Client: My target is a cytochrome c from Pseudomonadota: MQASLRISVVFCALAAAQIASAQDRSSIGAGAEVYQTHCAACHGERLVNTGSTFDLRRLRADERPRFDKATKEGKGQMPAWGGVLSAEEFDQLWAYVRSKADD

The starting minibinder is: SPEEFYREVMREVPKAISKALRTGTREASREAVRIARRRRAPAQLRELLEMYLRHHENARRNAEREGGRQGRRAAAYARRKIRILRRLLRLLA

The two are predicted to dock like this:
């Protein structure tokens, strides 16, 4: 009884960790597609900065509010994306940016 | 509605530009112009193209000032994008 319960708990924990890892990779992949479609023309392919825009890899993990404000409202010549991209797409885009971040 | 029009244009037109920039083919450039005209959005396409062109021209100049192997590669990349964007503007005219 005790050994069976311990095996069940460990199996659930391992499955949950693998599901979370797959979901993270799926969100990063979806974010890369959003980025390629709407951002890469100005911010550079695969976040490799072009020298004429803010380098998104420099955003820190705690700067999601700064990212949201700039992307949703627009900034300078960057158009506002808040009416175009969904909340899920902004989450996916952030996951992608974080996957390449300098910090 | 005007909001729906804007949303559809801004999801579809930038996607077509991105494909033209990525592939560099005349077919992708013609498709981008065709999409914008079908959506009655040639002005929005022109505005985006001019914005993209401005940014890549700045990137080219910055890369040329930087110099070296990295600067030369970055400048070449920017020049390729500038050529595609200028083709798109000509097709739109």
């Amino acid at each position: 009884m005790q050994a069976s319960l311990r095996i069940s708990v460990v199996f659930c924990a391992l499955a949950a960790a693998q599901i979370a890892s797959a979901q993270d990779r799926s969100s990063i992949g979806a974010g890369a597609e959003v980025y390629q479609t709407h951002c890469a023309a100005c911010h550079g392919e695969r976040l490799v900065n072009t020298g004429s825009t803010f380098d998104l890899r420099r955003l820190r993990a705690d700067e999601r509010p700064r990212f949201d404000k700039a992307t949703k409202e627009g900034k300078g010549q960057m158009p506002a994306w808040g009416g175009v991209l969904s909340a899920e797409e902004f989450d996916q885009l952030w996951a992608y940016v974080r996957s390449k971040a300098d910090d | 509605s005007p909001e729906e029009f804007y949303r559809e244009v801004m999801r579809e037109v930038p996607k077509a530009i991105s494909k033209a920039l990525r592939t560099g083919t005349r077919e992708a450039s013609r498709e981008a112009v065709r999409i914008a005209r079908r959506r009655r959005a040639p002005a929005q396409l022109r505005e985006l193209l001019e914005m993209y062109l401005r940014h890549h021209e700045n990137a080219r100049r910055n890369a040329e000032r930087e110099g070296g192997r990295q600067g030369r590669r970055a400048a070449a990349y920017a020049r390729r994008k500038i050529r595609i964007l200028r083709r798109l503007l000509r097709l739109l005219a």

How does it sit?

Consultant: Every structure and binding effect here is a computational prediction, with no measurement behind it. On binder helix 1, Y6 and M10 rest against target V84, R11 forms a salt bridge with target E89, K15 lies against target T37, and S18 hydrogen-bonds to target Q36. On helix 3, Y52 and H55 cover target C42, while R54, H56 and N62 hydrogen-bond to the target's Q77, A41 and G51, respectively.

Client: What does S18A+H55F do in the first trial?

Consultant: It is predicted to be beneficial and becomes the incumbent, the design to beat. Binder A18 trades serine's hydrogen bonds to target Q36 for packing against target T37. F55 keeps histidine's contacts with target C42 and T53 and adds S52. Binder P14 and Y77 also pick up target H38 and T50, respectively. Less polar side chains may suit both sites, though the credit cannot be divided.

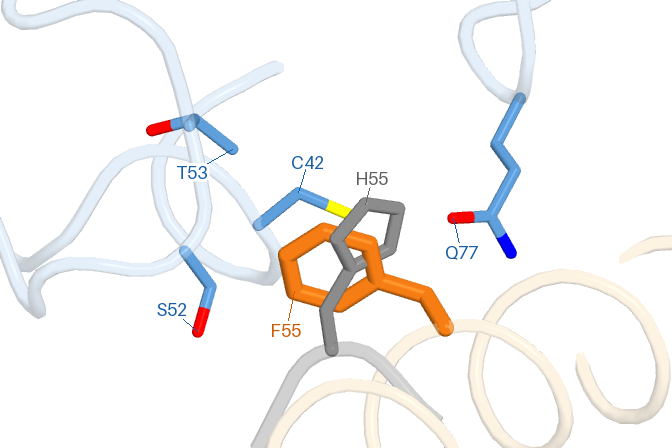
H55F beside target C42, S52, T53 and Q77, with the old side chain gray, the new one orange and target residues blue. Only one of the repeated predictions is pictured each time, with dashes for its possible hydrogen bonds; the text counts only contacts that most of the models share.

Client: And H56W on that incumbent?

Consultant: The variant is predicted to bind more weakly and is set aside. Tryptophan makes the same hydrogen bond to the backbone of target A41 as histidine, adding bulk but no new partner. The contacts do not explain the loss.

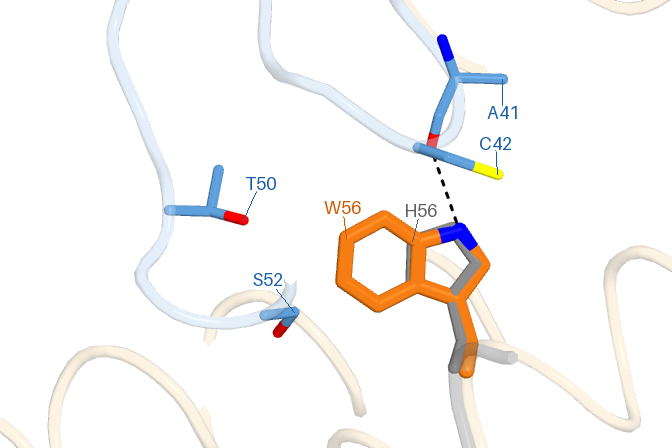
H56W with target A41, C42, T50 and S52.

Client: What about P14D+R22K?

Consultant: That is predicted to be strongly deleterious, so the incumbent stays. Binder P14 lies against target H38 and R22 grazes target E45, but the variant has no reliable placement. Burying aspartate's charge could be costly, although R22K may share the blame.

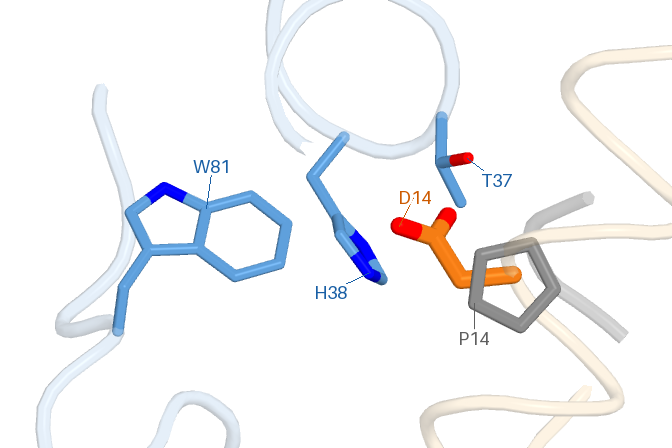
P14D near target T37, H38 and W81.

Client: How does H56W+A74R fare?

Consultant: It is predicted to bind more tightly, and both mutations carry forward. Binder R74 packs against target G51, where alanine only brushed T50. W56 keeps its backbone bond and adds target S52. Binder R54 and N58 engage target Q77, while A18 leaves target T37. Since H56W alone loses ground, A74R makes the difference, perhaps because its long side chain reaches the loop.

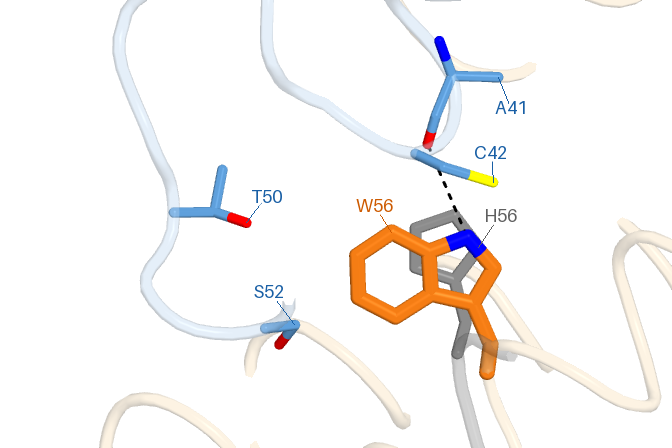
H56W amid target A41, C42, T50 and S52.

Client: What happens with R11K+P14M?

Consultant: This pair is predicted to be beneficial, giving a new incumbent. Binder R11 by now only skims target T37, whereas K11 restores the salt bridge to target E89. M14 retains proline's contact with target H38 and extends to W81, plausibly because a flexible, nonpolar chain fits against those rings. Binder R7 also replaces M10 against target V84. Either mutation could drive the gain.

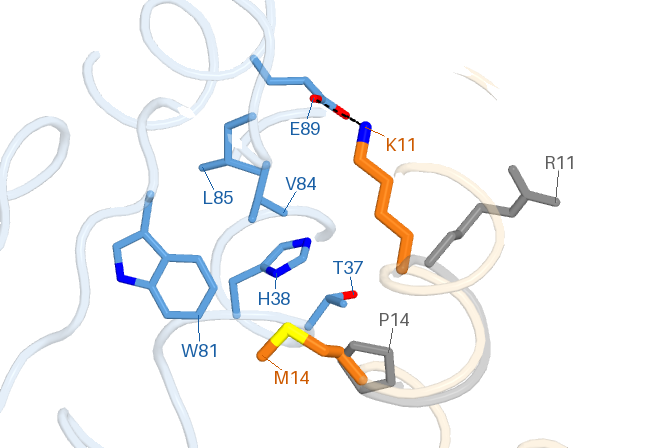
R11K+P14M with target T37, H38, W81, V84, L85 and E89.

Client: And E8R+A93R?

Consultant: The pair is predicted to be neutral and is not kept. Neither binder position has a lasting target contact before or after, which probably explains why the added positive charge matters so little.

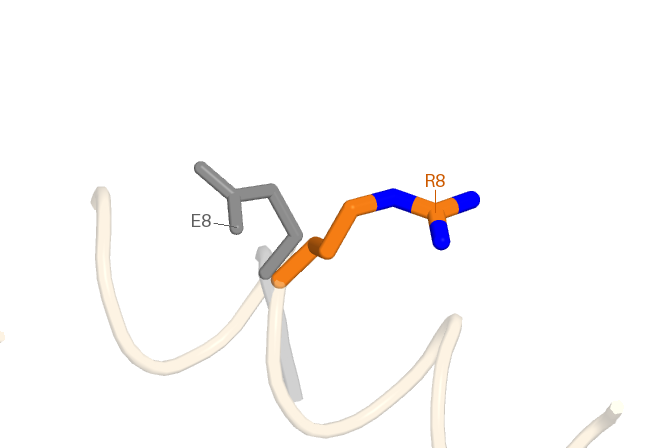
E8R, with no target residue near enough to draw.

Client: What comes of L21N+N58R?

Consultant: The variant is predicted to bind much more weakly, leaving the incumbent in place. Binder R58 still lies against target Q77 but lacks asparagine's hydrogen bond. Position 21 only grazes target A41 either way, and binder M14 loses target W81 while gaining T37. A short amide may suit that glutamine better, though L21N could also unsettle helix 1.

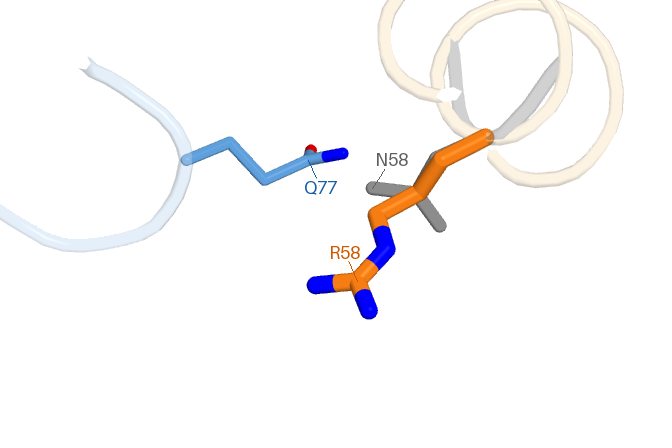
N58R beside target Q77.

Client: How about A18K+F55N?

Consultant: Together they are predicted to be highly deleterious and are dropped. In the incumbent, A18 is back against target T37, and F55 spans target C42, S52, T53 and Q77. The variant has no trustworthy binding mode. Lysine may crowd a small site, or asparagine may cover too little of the ring's patch.

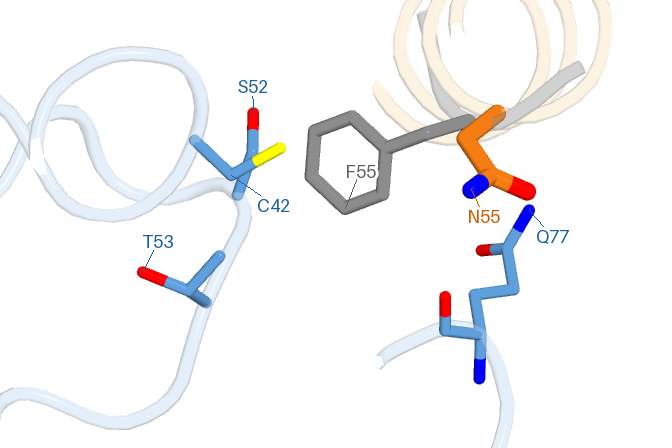
F55N, laid onto the earlier design's pose, with target C42, S52, T53 and Q77.

Client: What does S29T do?

Consultant: It is predicted to be neutral, so serine stays. This is a conservative swap on binder helix 2, where neither residue makes sustained contact with the target.

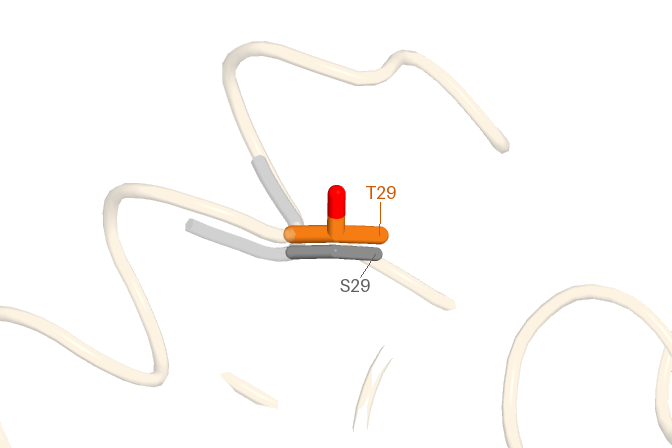
S29T, with no target residue within drawing range.

Client: And M14H+A18S?

Consultant: Much weaker binding is predicted, and the incumbent holds. Binder H14 keeps methionine's packing against target H38 and W81 and adds a hydrogen bond to H38. S18 stays against target T37 and bonds to its backbone, while binder K11 gains target H38. The new bonds may not repay the cost of stripping water from polar groups, although neither mutation is isolated.

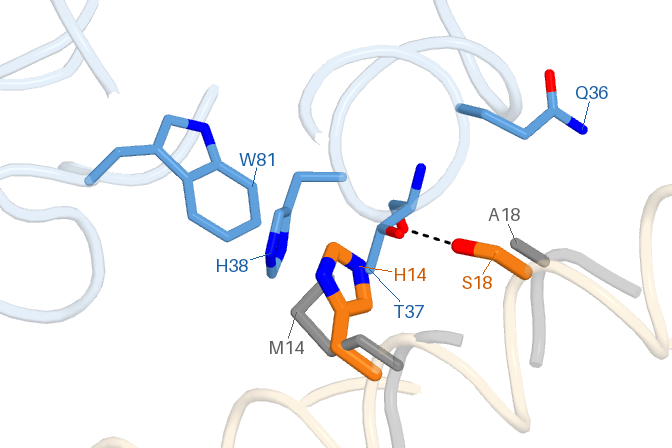
M14H+A18S with target Q36, T37, H38 and W81.

Client: What about R54E+Y77Q?

Consultant: That is predicted to be deleterious, so neither is adopted. Binder position 54 keeps its backbone hydrogen bond with target Q77, and binder position 77 still rests on target T50. The unchanged partners leave the loss unexplained; the charge reversal or the missing aromatic ring might matter.

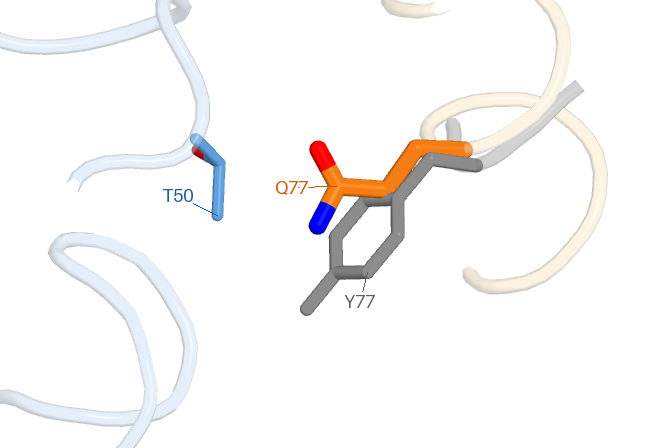
Binder Y77Q next to target T50.

Client: How does Q44L fare?

Consultant: It is predicted to bind more tightly and takes over as the incumbent. Neither glutamine nor leucine at this spot on binder helix 3 has a persistent target contact, so the interface offers no explanation. Leucine might stabilize the binder's own fold.

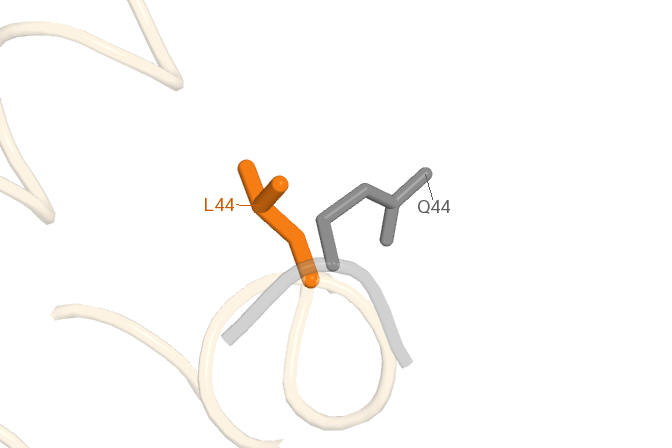
Q44L, with no target residue close enough to show.

Client: And F55M?

Consultant: The mutation is predicted to be strongly deleterious, so phenylalanine remains. Binder F55 covers target C42, S52, T53 and Q77, whereas the methionine variant cannot be placed with confidence. Being hydrophobic is apparently not enough. A flat ring seems to matter, which also fits the starting histidine holding a pose and the asparagine variant failing to.

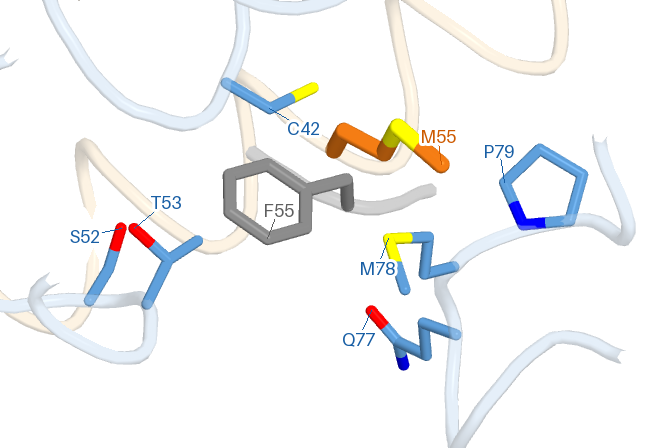
F55M with target C42, S52, T53, Q77, M78 and P79.

Client: What happens with K15Y+R74Y?

Consultant: This variant is predicted to bind far more weakly and is discarded. Binder K15 lightly touches target E33 and T37, and R74 lies against target G51. With both tyrosines, no dependable pose emerges. Either stiff ring might fit poorly where a flexible, positive chain sits.

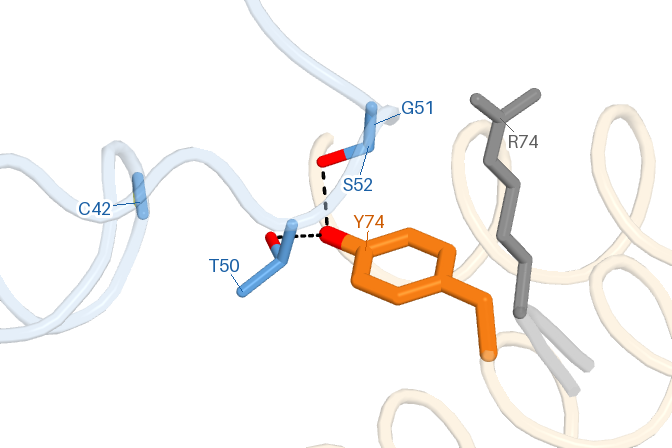
R74Y near target C42, T50, G51 and S52.

Client: And M10K+R74Y?

Consultant: It too is predicted to be highly deleterious, and the incumbent stands. Binder M10 only brushes target V84 and R74 meets target G51, but the variant's position on the target is uncertain. R74Y is the shared suspect, though it never appears alone, and lysine beside a nonpolar valine could also hurt.

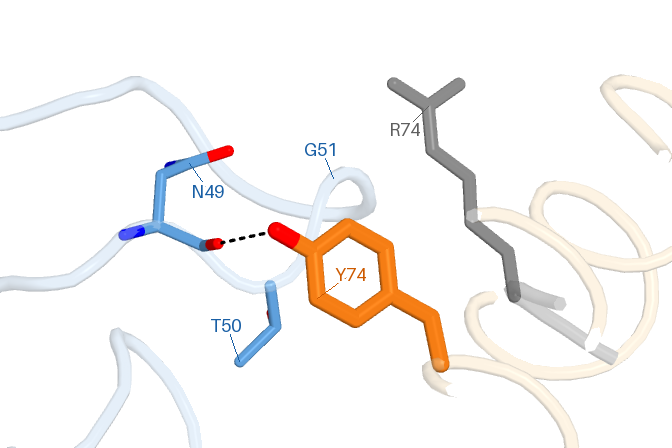
R74Y alongside target N49, T50 and G51.

Client: What does K15E do?

Consultant: It is predicted to be deleterious, so lysine is retained. Binder E15 packs against target T37 and M10 regains target V84, but lysine's light contact with target E33 disappears. Placing a negative charge near that glutamate may outweigh the extra packing.

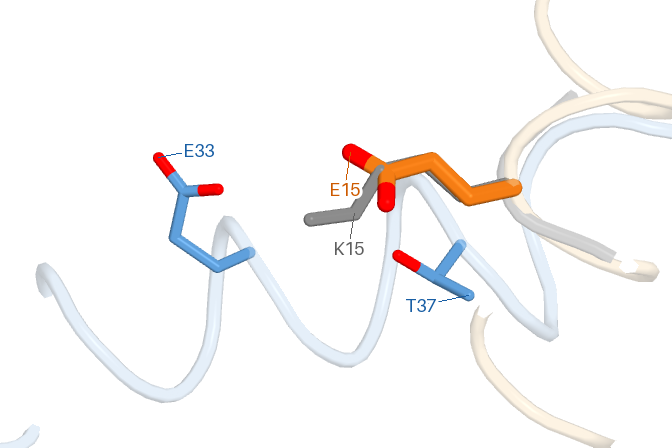
K15E with target E33 and T37.

Client: Which design comes out best overall?

Consultant: The one carrying R11K+P14M+S18A+Q44L+H55F+H56W+A74R, which has a confidently modelled interface and is predicted to bind much more tightly than the start.

Its sequence is: SPEEFYREVMKEVMKAIAKALRTGTREASREAVRIARRRRAPALLRELLEMYLRFWENARRNAEREGGRQGRRRAAYARRKIRILRRLLRLLA

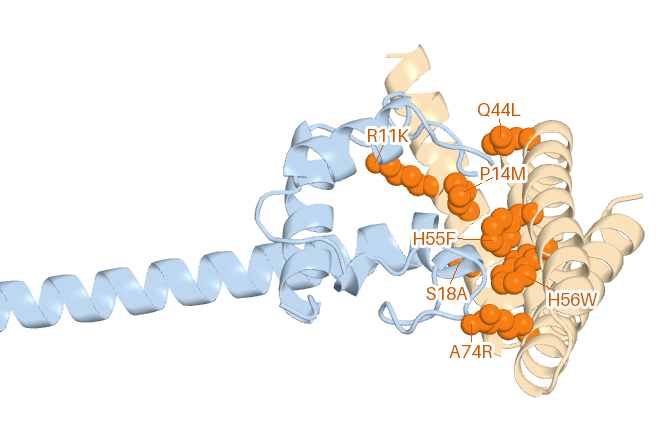
The whole final complex, with the target pale blue, the binder pale orange and side chains that differ from the start as orange spheres.

Client: So what does this target want from a binder?

Consultant: The predictions favor an aromatic ring at binder position 55, over target C42, S52, T53 and Q77, with the clearest evidence coming from F55M. Around it, Y52 covers target A41 and C42, W56 bonds to target A41's backbone, and R54 and the short amide of N58 engage target Q77. W56 is carried only alongside R74, whose long chain reaches target G51, next to binder Y77 on target T50.

On helix 1, they favor nonpolar M14 against target H38 and W81, positive K11 facing target E89, and small A18 near target T37, although each arrives as part of a pair. Binder R7 and R22 add packing on target V84 and E45, respectively. Away from the contacts, leucine is preferred at binder position 44.

They argue against methionine at binder position 55 and glutamate at 15. With less certainty, since the mutations come in pairs, they disfavor polar or charged residues at 14 and 18, asparagine at 55, arginine at 58 and tyrosine at 74. Extra hydrogen bonds alone do not ensure tighter predicted binding.